Nanobody designs against a FeoA-like domain from Desulfobacterales

The target was a ferrous iron transporter FeoA-like domain-containing protein: MNTKALTQLASGTNSRIVRIRGGHHFLSRVTSIGFTIGTPVLVLQNYRRLPLLVYLRDTQVAIDRREAEKIYVDET

The starting binder was a 123-residue nanobody: QVQLVESGGGLAQAGGSLRLSCAASGRLDSLLFIAWFRQPPGKEREFVAAGVWKVDSTYYADSVKGRFTISRDNAKNTVYLQMNSLKPEDTAVYYCAASLGGSARNPKSYDYWGQGTQVTVSS

Structure prediction before any mutation:
């Protein structure tokens, strides 16, 4: 099993969400944006010290690194 | 189910320019990346540039940044590689490739490949 935090994927890497860690408030918010188990996520830009830019559900979403660290993916 | 046909290769002098074209046809709706790779004489195939099929994100090898530009004409399903400030080191067979997944820079992620077009840059 090669599960990684979303922040560990290089720019231009395709993946799928397999686990999200956090409290109820965090889970509710990121799920409402579209981060749910099984969702394909493409990391568009991952530059140090900047929010991650990802593509999911036909839209581009910026997510801060502290939040992205709690989202776990498998590369696909 | 995806066919890729390169064109535009040829001979250029150092400092010159060439534009490569890659015409894509078939089932394009599932593409993730479309990219250019090259194989210099006696060397392994290496990444040059990639674009994300659905959005305007692009990636470049460090050796070509600022000199090469990948672009796309959606009406023609054609991807271009504009190569400026050519160097003898750019001499290679250039391949267009398309992926359904994986990583943009990794040739193993690419499912469909064109036949290749030769680019030769003389000093």
């Amino acid at each position: 099993m090669n599960t990684k935090a979303l922040t560990q994927l290089a720019s231009g890497t395709n993946s799928r969400i397999v686990r999200i860690r956090g409290g109820h408030h965090f889970l509710s918010r990121v799920t409402s944006i579209g981060f749910t188990i099984g969702t394909p996520v493409l990391v568009l830009q991952n530059y140090r010290r900047l929010p991650l830019l990802v593509y999911l559900r036909d839209t581009q979403v910026a997510i801060d690194r502290r939040e992205a660290e709690k989202i776990y993916v498998d590369e696909t | 189910q995806v066919q890729l046909v390169e064109s535009g290769g040829g001979l250029a002098q150092a400092g010159g320019s060439l534009r490569l074209s890659c015409a894509a046809s078939g089932r394009l709706d599932s593409l993730l990346f479309i990219a250019w790779f090259r194989q210099p004489p006696g060397k392994e195939r290496e990444f040059v540039a990639a674009g994300v099929w659905k959005v305007d994100s692009t990636y470049y090898a460090d050796s070509v940044k600022g000199r090469f530009t990948i672009s796309r004409d959606n009406a023609k399903n054609t991807v271009y590689l504009q190569m400026n400030s050519l160097k003898p080191e750019d001499t290679a067979v250039y391949y267009c490739a398309a992926s359904l997944g994986g990583s943009a820079r990794n040739p193993k992620s690419y499912d469909y490949w064109g036949q290749g077009t030769q680019v030769t840059v003389s000093s």

The site comprised the target's strand residues Gly12, Thr13, Asn14, Leu42, Val43, Leu44, Tyr55 and Gln60, with Ala10, Ser11 and Thr76 in loops. The nanobody met it through all three CDR loops. Numbering runs sequentially along each chain, and every replacement was in the binder, made on the best design so far, the parent. All structures and binding effects here were computed, not measured.

Design 1. L32I branched the side chain closer to the backbone at a CDR1 leucine that rested against target Asn14. The design was a far poorer predicted binder than the start. It could not be placed reliably on the target, leaving no contacts to explain the loss.

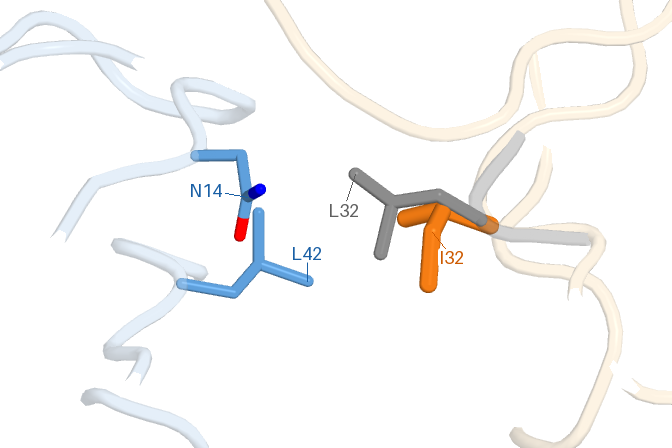
L32I overlaid on the parent's pose near Asn14 and Leu42, with the old side chain gray, the new one orange and target residues blue. Here and below, any dashes link polar atoms that lie close in one sampled model; a bond that most other predictions lack is treated as absent in the text.

Design 2. G101L and G102S replaced adjacent CDR3 glycines. Gly101 grazed target Asn14 and Thr76, while Gly102 made backbone-to-backbone hydrogen bonds with both. The pair scored far below the parent, and its binding position was uncertain. Added bulk may have crowded this stretch, though the two effects were not separated.

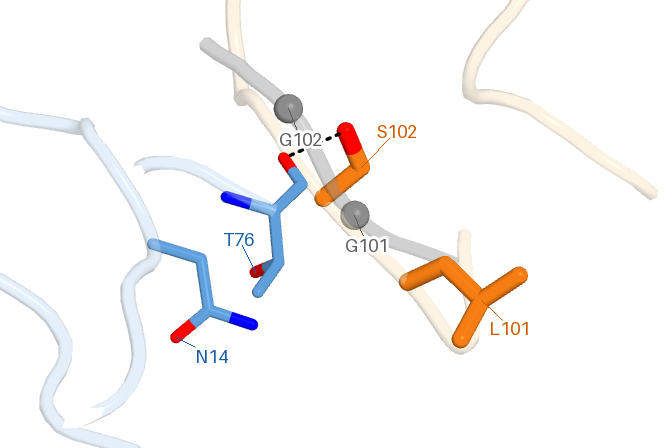
G101L and G102S beside target Asn14 and Thr76.

Design 3. Y59L removed a CDR2 tyrosine that lay against target Ser11 and Gly12 and hydrogen-bonded to the Leu44 backbone. This was predicted to destabilize the complex greatly, and no dependable model emerged. Leucine has neither the flat ring nor the hydroxyl, so it probably could not bridge those residues.

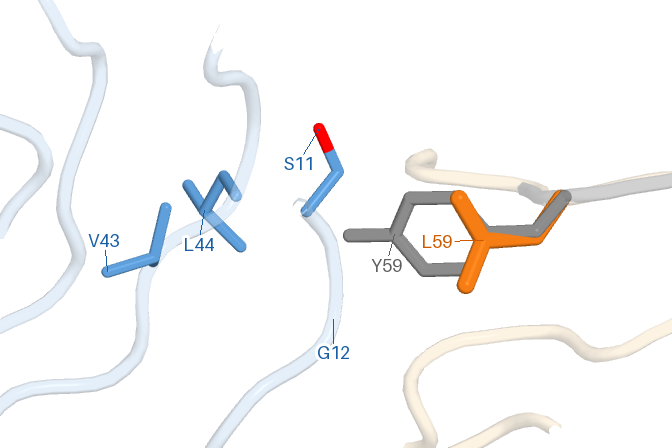
Y59L overlaid on the parent's pose near target Ser11, Gly12, Val43 and Leu44.

Design 4. Y59P put proline in place of the same bridging tyrosine. It ranked far lower than the parent, again without a trustworthy pose. Proline restricts the backbone, but the similar result with leucine suggested that losing tyrosine's contacts was reason enough.

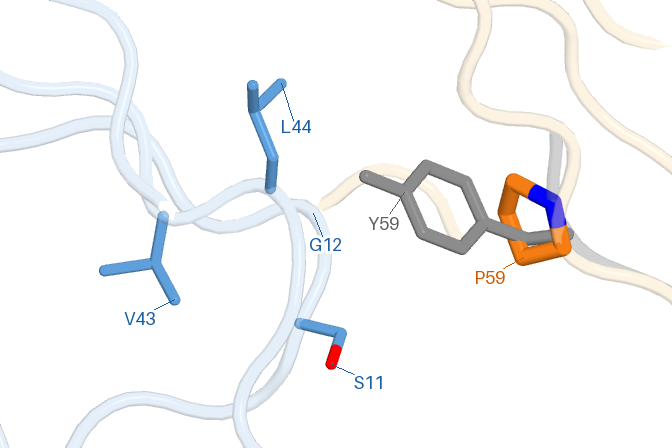
Y59P superimposed on the parent's pose by target Ser11, Gly12, Val43 and Leu44.

Design 5. V55I enlarged a CDR2 valine packed against target Leu44, Tyr55 and Gln60, and S103N replaced a CDR3 serine that skimmed target Gly12, Thr13 and Glu75. The result was a better predicted binder and became the parent. Ile55 kept the same partners, while Asn103 hydrogen-bonded to target Thr13 and the backbone of Ser11 and Gly12. Fuller hydrophobic packing or the amide's longer reach could each have helped.

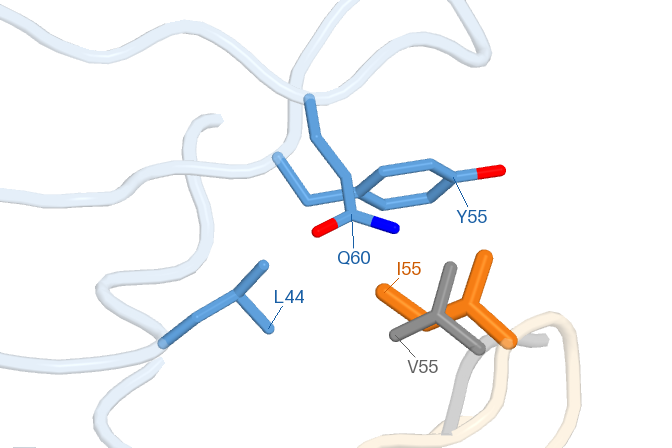
V55I among target Leu44, Tyr55 and Gln60.

Design 6. L32I was tried on the new parent, where Leu32 still leaned on target Asn14. It was expected to reduce affinity sharply. As in design 1, the docking was too uncertain to reveal a cause.

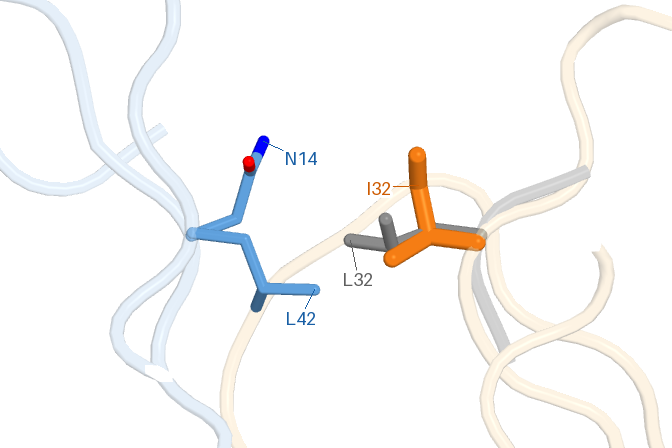
L32I laid onto the parent's pose near target Asn14 and Leu42.

Design 7. S57T added a methyl group to a CDR2 serine just within reach of target Leu44, and G102S replaced the glycine bonded to target Asn14 and Thr76. The design ranked about level with the parent, which was retained. Thr57 packed against Leu44. Ser102 kept both backbone bonds and added packing and a further hydrogen bond at Thr76. However, binder Asn103 lost its bonds to all three partners, so gains and losses may have cancelled.

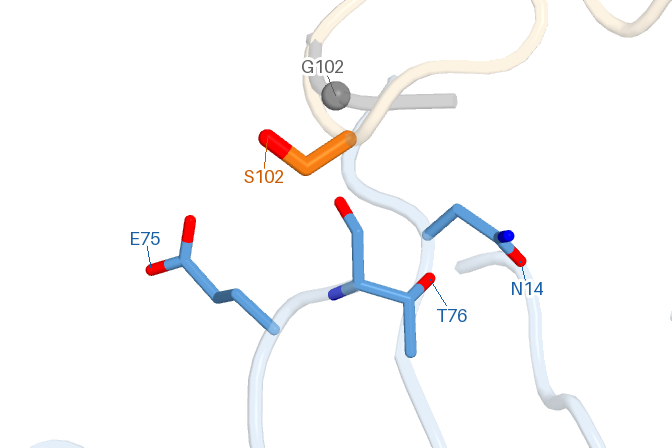
G102S with target Asn14, Glu75 and Thr76.

Design 8. K54L replaced a CDR2 lysine that now only brushed target Tyr55 and Asp58, and G101L replaced the glycine near target Asn14 and Thr76. Together they scored far below the parent, with no well-defined complex. Leu101, shared with design 2, was a suspect, although losing a positive charge near Asp58 might also have mattered.

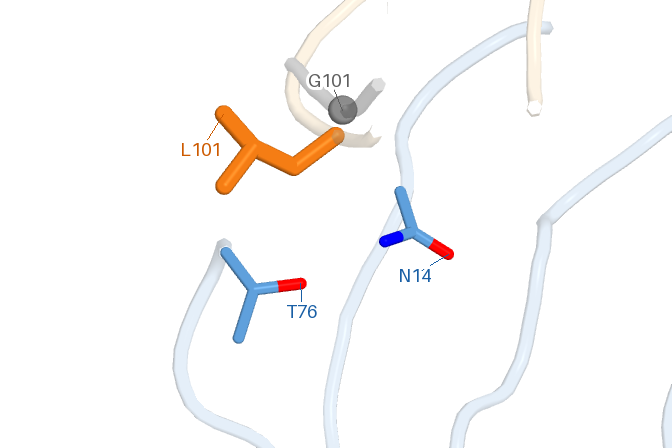
G101L next to target Asn14 and Thr76.

Design 9. L32Y introduced an aromatic ring where leucine touched target Asn14. This was a poorer predicted binder than the parent. Tyr32 still packed on Asn14, but the nanobody shifted and its Asn103 lost the bonds to the target's Ser11 and Gly12 backbone. The larger ring probably nudged CDR3 out of alignment.

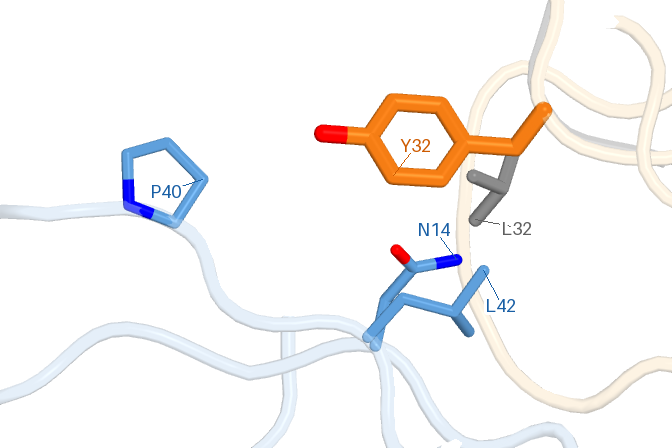
L32Y near target Asn14, Pro40 and Leu42.

Design 10. D29S in CDR1 and D111Q in CDR3 neutralized two aspartates, neither in steady contact with the target. The pair was expected to enhance affinity greatly and was carried forward. Ser29 and Gln111 made no lasting contact either, so the interface did not explain the gain. An effect on loop shape was possible, and neither replacement could be credited alone.

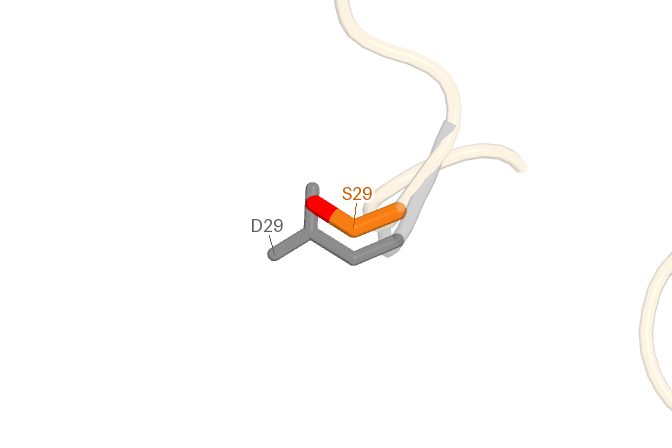
D29S, with no target residue close enough to be drawn.

Design 11. L32I again replaced the leucine against target Asn14, now alongside Ser29 and Gln111. This time it ranked higher and became the parent. Ile32 packed on Asn14 as leucine had, so the contacts did not account for the reversal. Its value apparently depended on the replacements in design 10, perhaps through Ser29 in the same loop.

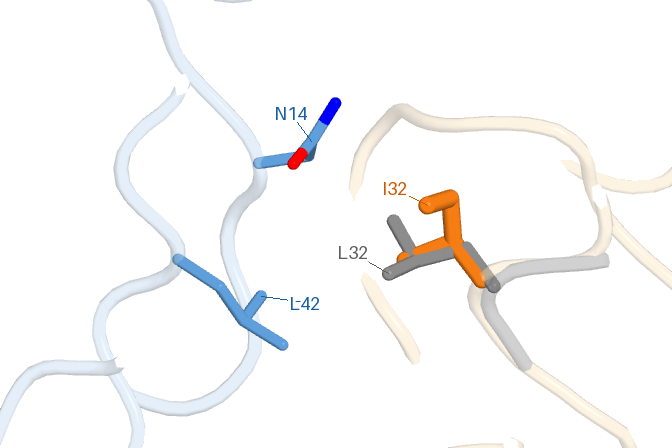
L32I beside target Asn14 and Leu42.

Design 12. G101S alone gave a small polar side chain to the glycine at the fringe of target Asn14 and Thr76. It was predicted to destabilize the complex strongly. Ser101 touched the same residues just as lightly. Since leucine had also appeared only in much poorer designs, the loop may have needed a backbone shape that only glycine adopts easily.

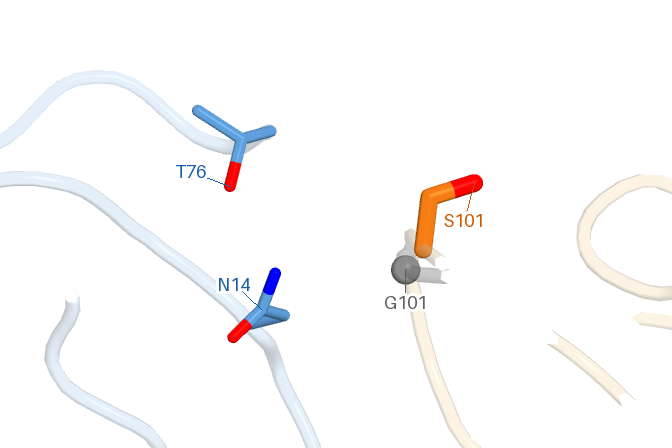
G101S by target Asn14 and Thr76.

Design 13. G101A added a methyl group at that lightly touching glycine, while N103G removed the amide bonded to target Ser11, Gly12 and Thr13. The design scored far below the parent and had no credible pose. Either a constrained loop or the missing side-chain hydrogen bonds could have been responsible.

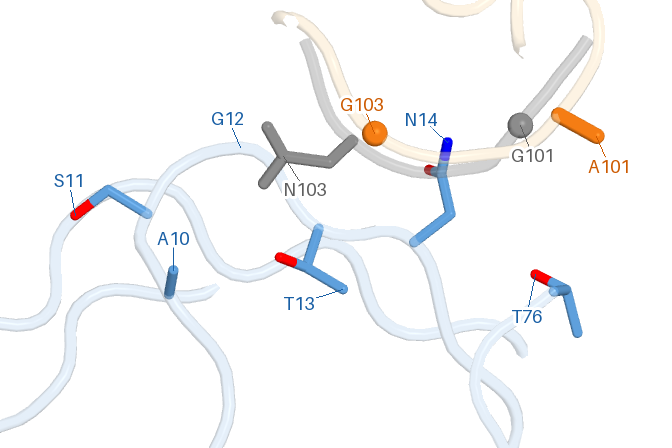
G101A and N103G along target Ala10 to Asn14 and Thr76.

Design 14. K54M and S57I made two CDR2 positions hydrophobic, where Lys54 had grazed target Tyr55 and Ser57 had grazed target Leu44. A much poorer predicted binder resulted. Yet Met54 packed against Tyr55, Ile57 against Leu44, and binder Ile32 gained contact with target Leu42. The added packing did not explain the drop; the polar originals may have better suited the edge of the interface.

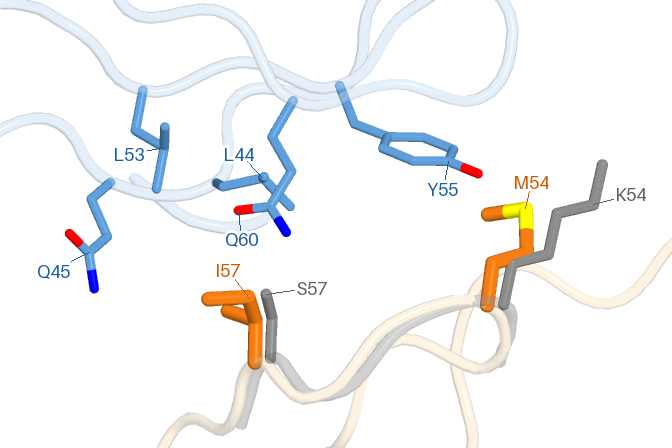
K54M and S57I near target Leu44, Gln45, Leu53, Tyr55 and Gln60.

Design 15. I55V shortened the side chain on target Leu44, Tyr55 and Gln60, and A104V enlarged a CDR3 alanine whose backbone bonded to that of target Gly12. The pair was expected to reduce affinity severely, and its placement was unresolved. The starting design had docked with Val55, so crowding by Val104 seemed the likelier cause, though it was not tested alone.

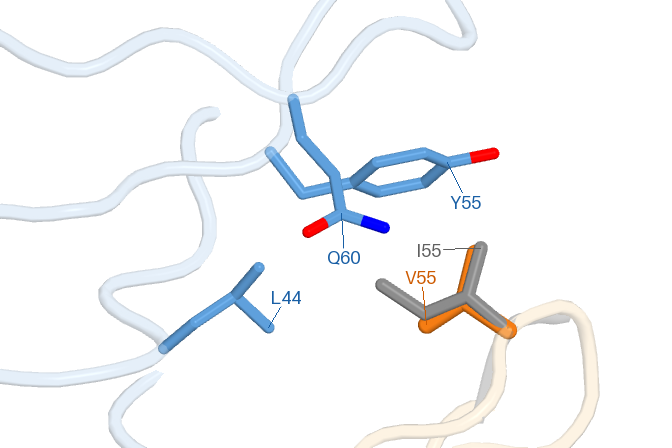
I55V overlaid on the parent's pose with target Leu44, Tyr55 and Gln60.

Design 16. G102T replaced the glycine bonded to target Asn14 and Thr76, and N103D made an acid of the amide bonded to target Ser11, Gly12 and Thr13. The design ranked far lower than the parent. Thr102 kept the Asn14 bond, packed on target Glu75 and Thr76, and bonded to the Thr76 backbone, though no longer through its own. Asp103 merely brushed Gly12, plausibly because a carboxylate cannot donate hydrogen bonds as an amide does.

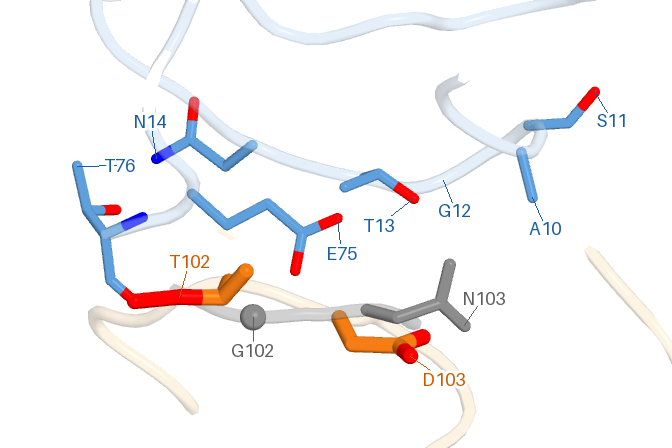
G102T and N103D with target Ala10 to Asn14, Glu75 and Thr76.

Design 17. G102N alone placed an amide at the glycine paired with the backbone of target Asn14 and Thr76. It scored far below the parent. Asn102 packed on Asn14 and kept that bond but lost the one to Thr76, and binder Asn103 let go of target Ser11 and Gly12. As in design 7, a side chain here seemed to disturb its neighbor.

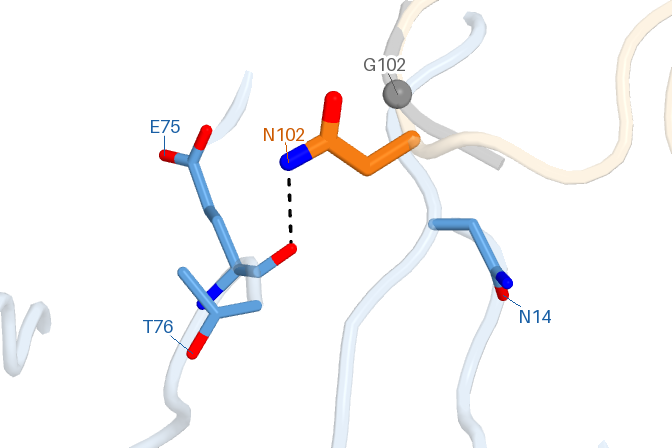
G102N near target Asn14, Glu75 and Thr76.

Design 11 was the best overall. Carrying D29S, L32I, V55I, S103N and D111Q, it was a far better predicted binder than the start and had a confidently modelled interface: QVQLVESGGGLAQAGGSLRLSCAASGRLSSLIFIAWFRQPPGKEREFVAAGVWKIDSTYYADSVKGRFTISRDNAKNTVYLQMNSLKPEDTAVYYCAASLGGNARNPKSYQYWGQGTQVTVSS

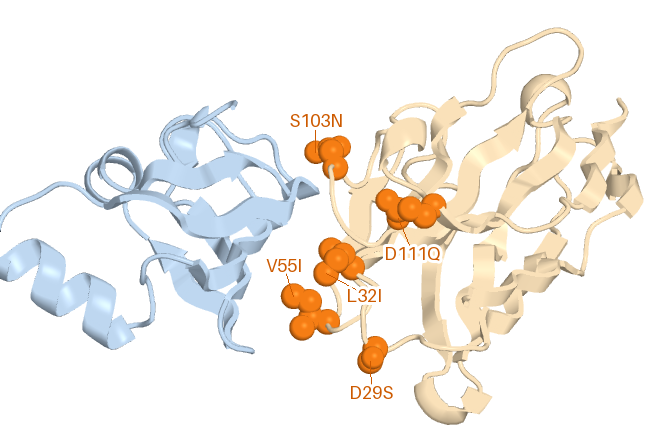
The final complex, with the target pale blue, the binder pale orange and side chains that differ from the start as orange spheres.

The predictions favored a CDR3 lying close along the target's backbone. Binder Gly102 paired with target Asn14 and Thr76, Ala104 with Gly12, and Asn103 supplied an amide for Ser11, Gly12 and Thr13. Glycine was preferred at position 101 despite its scant contact. At position 102, serine was tolerated in one combination, but every replacement came with lost bonds at position 103.

Elsewhere, the models favored binder Tyr59, with its ring on target Ser11 and Gly12 and its hydrogen bond to the Leu44 backbone. Hydrophobic side chains carried the rest: binder Phe33 and Val52 on target Leu42, and Ile55 on target Leu44, Tyr55 and Gln60. Position 32 suited an aliphatic residue against target Asn14, with isoleucine favored only once Ser29 and Gln111 had replaced the aspartates.

The predictions argued against replacing Gly101 or Tyr59, adding tyrosine at position 32, putting anything larger than serine at 102, or making 54 and 57 hydrophobic together. Designs that gave up the amide at 103 or enlarged Ala104 also fared poorly, though each carried a second replacement.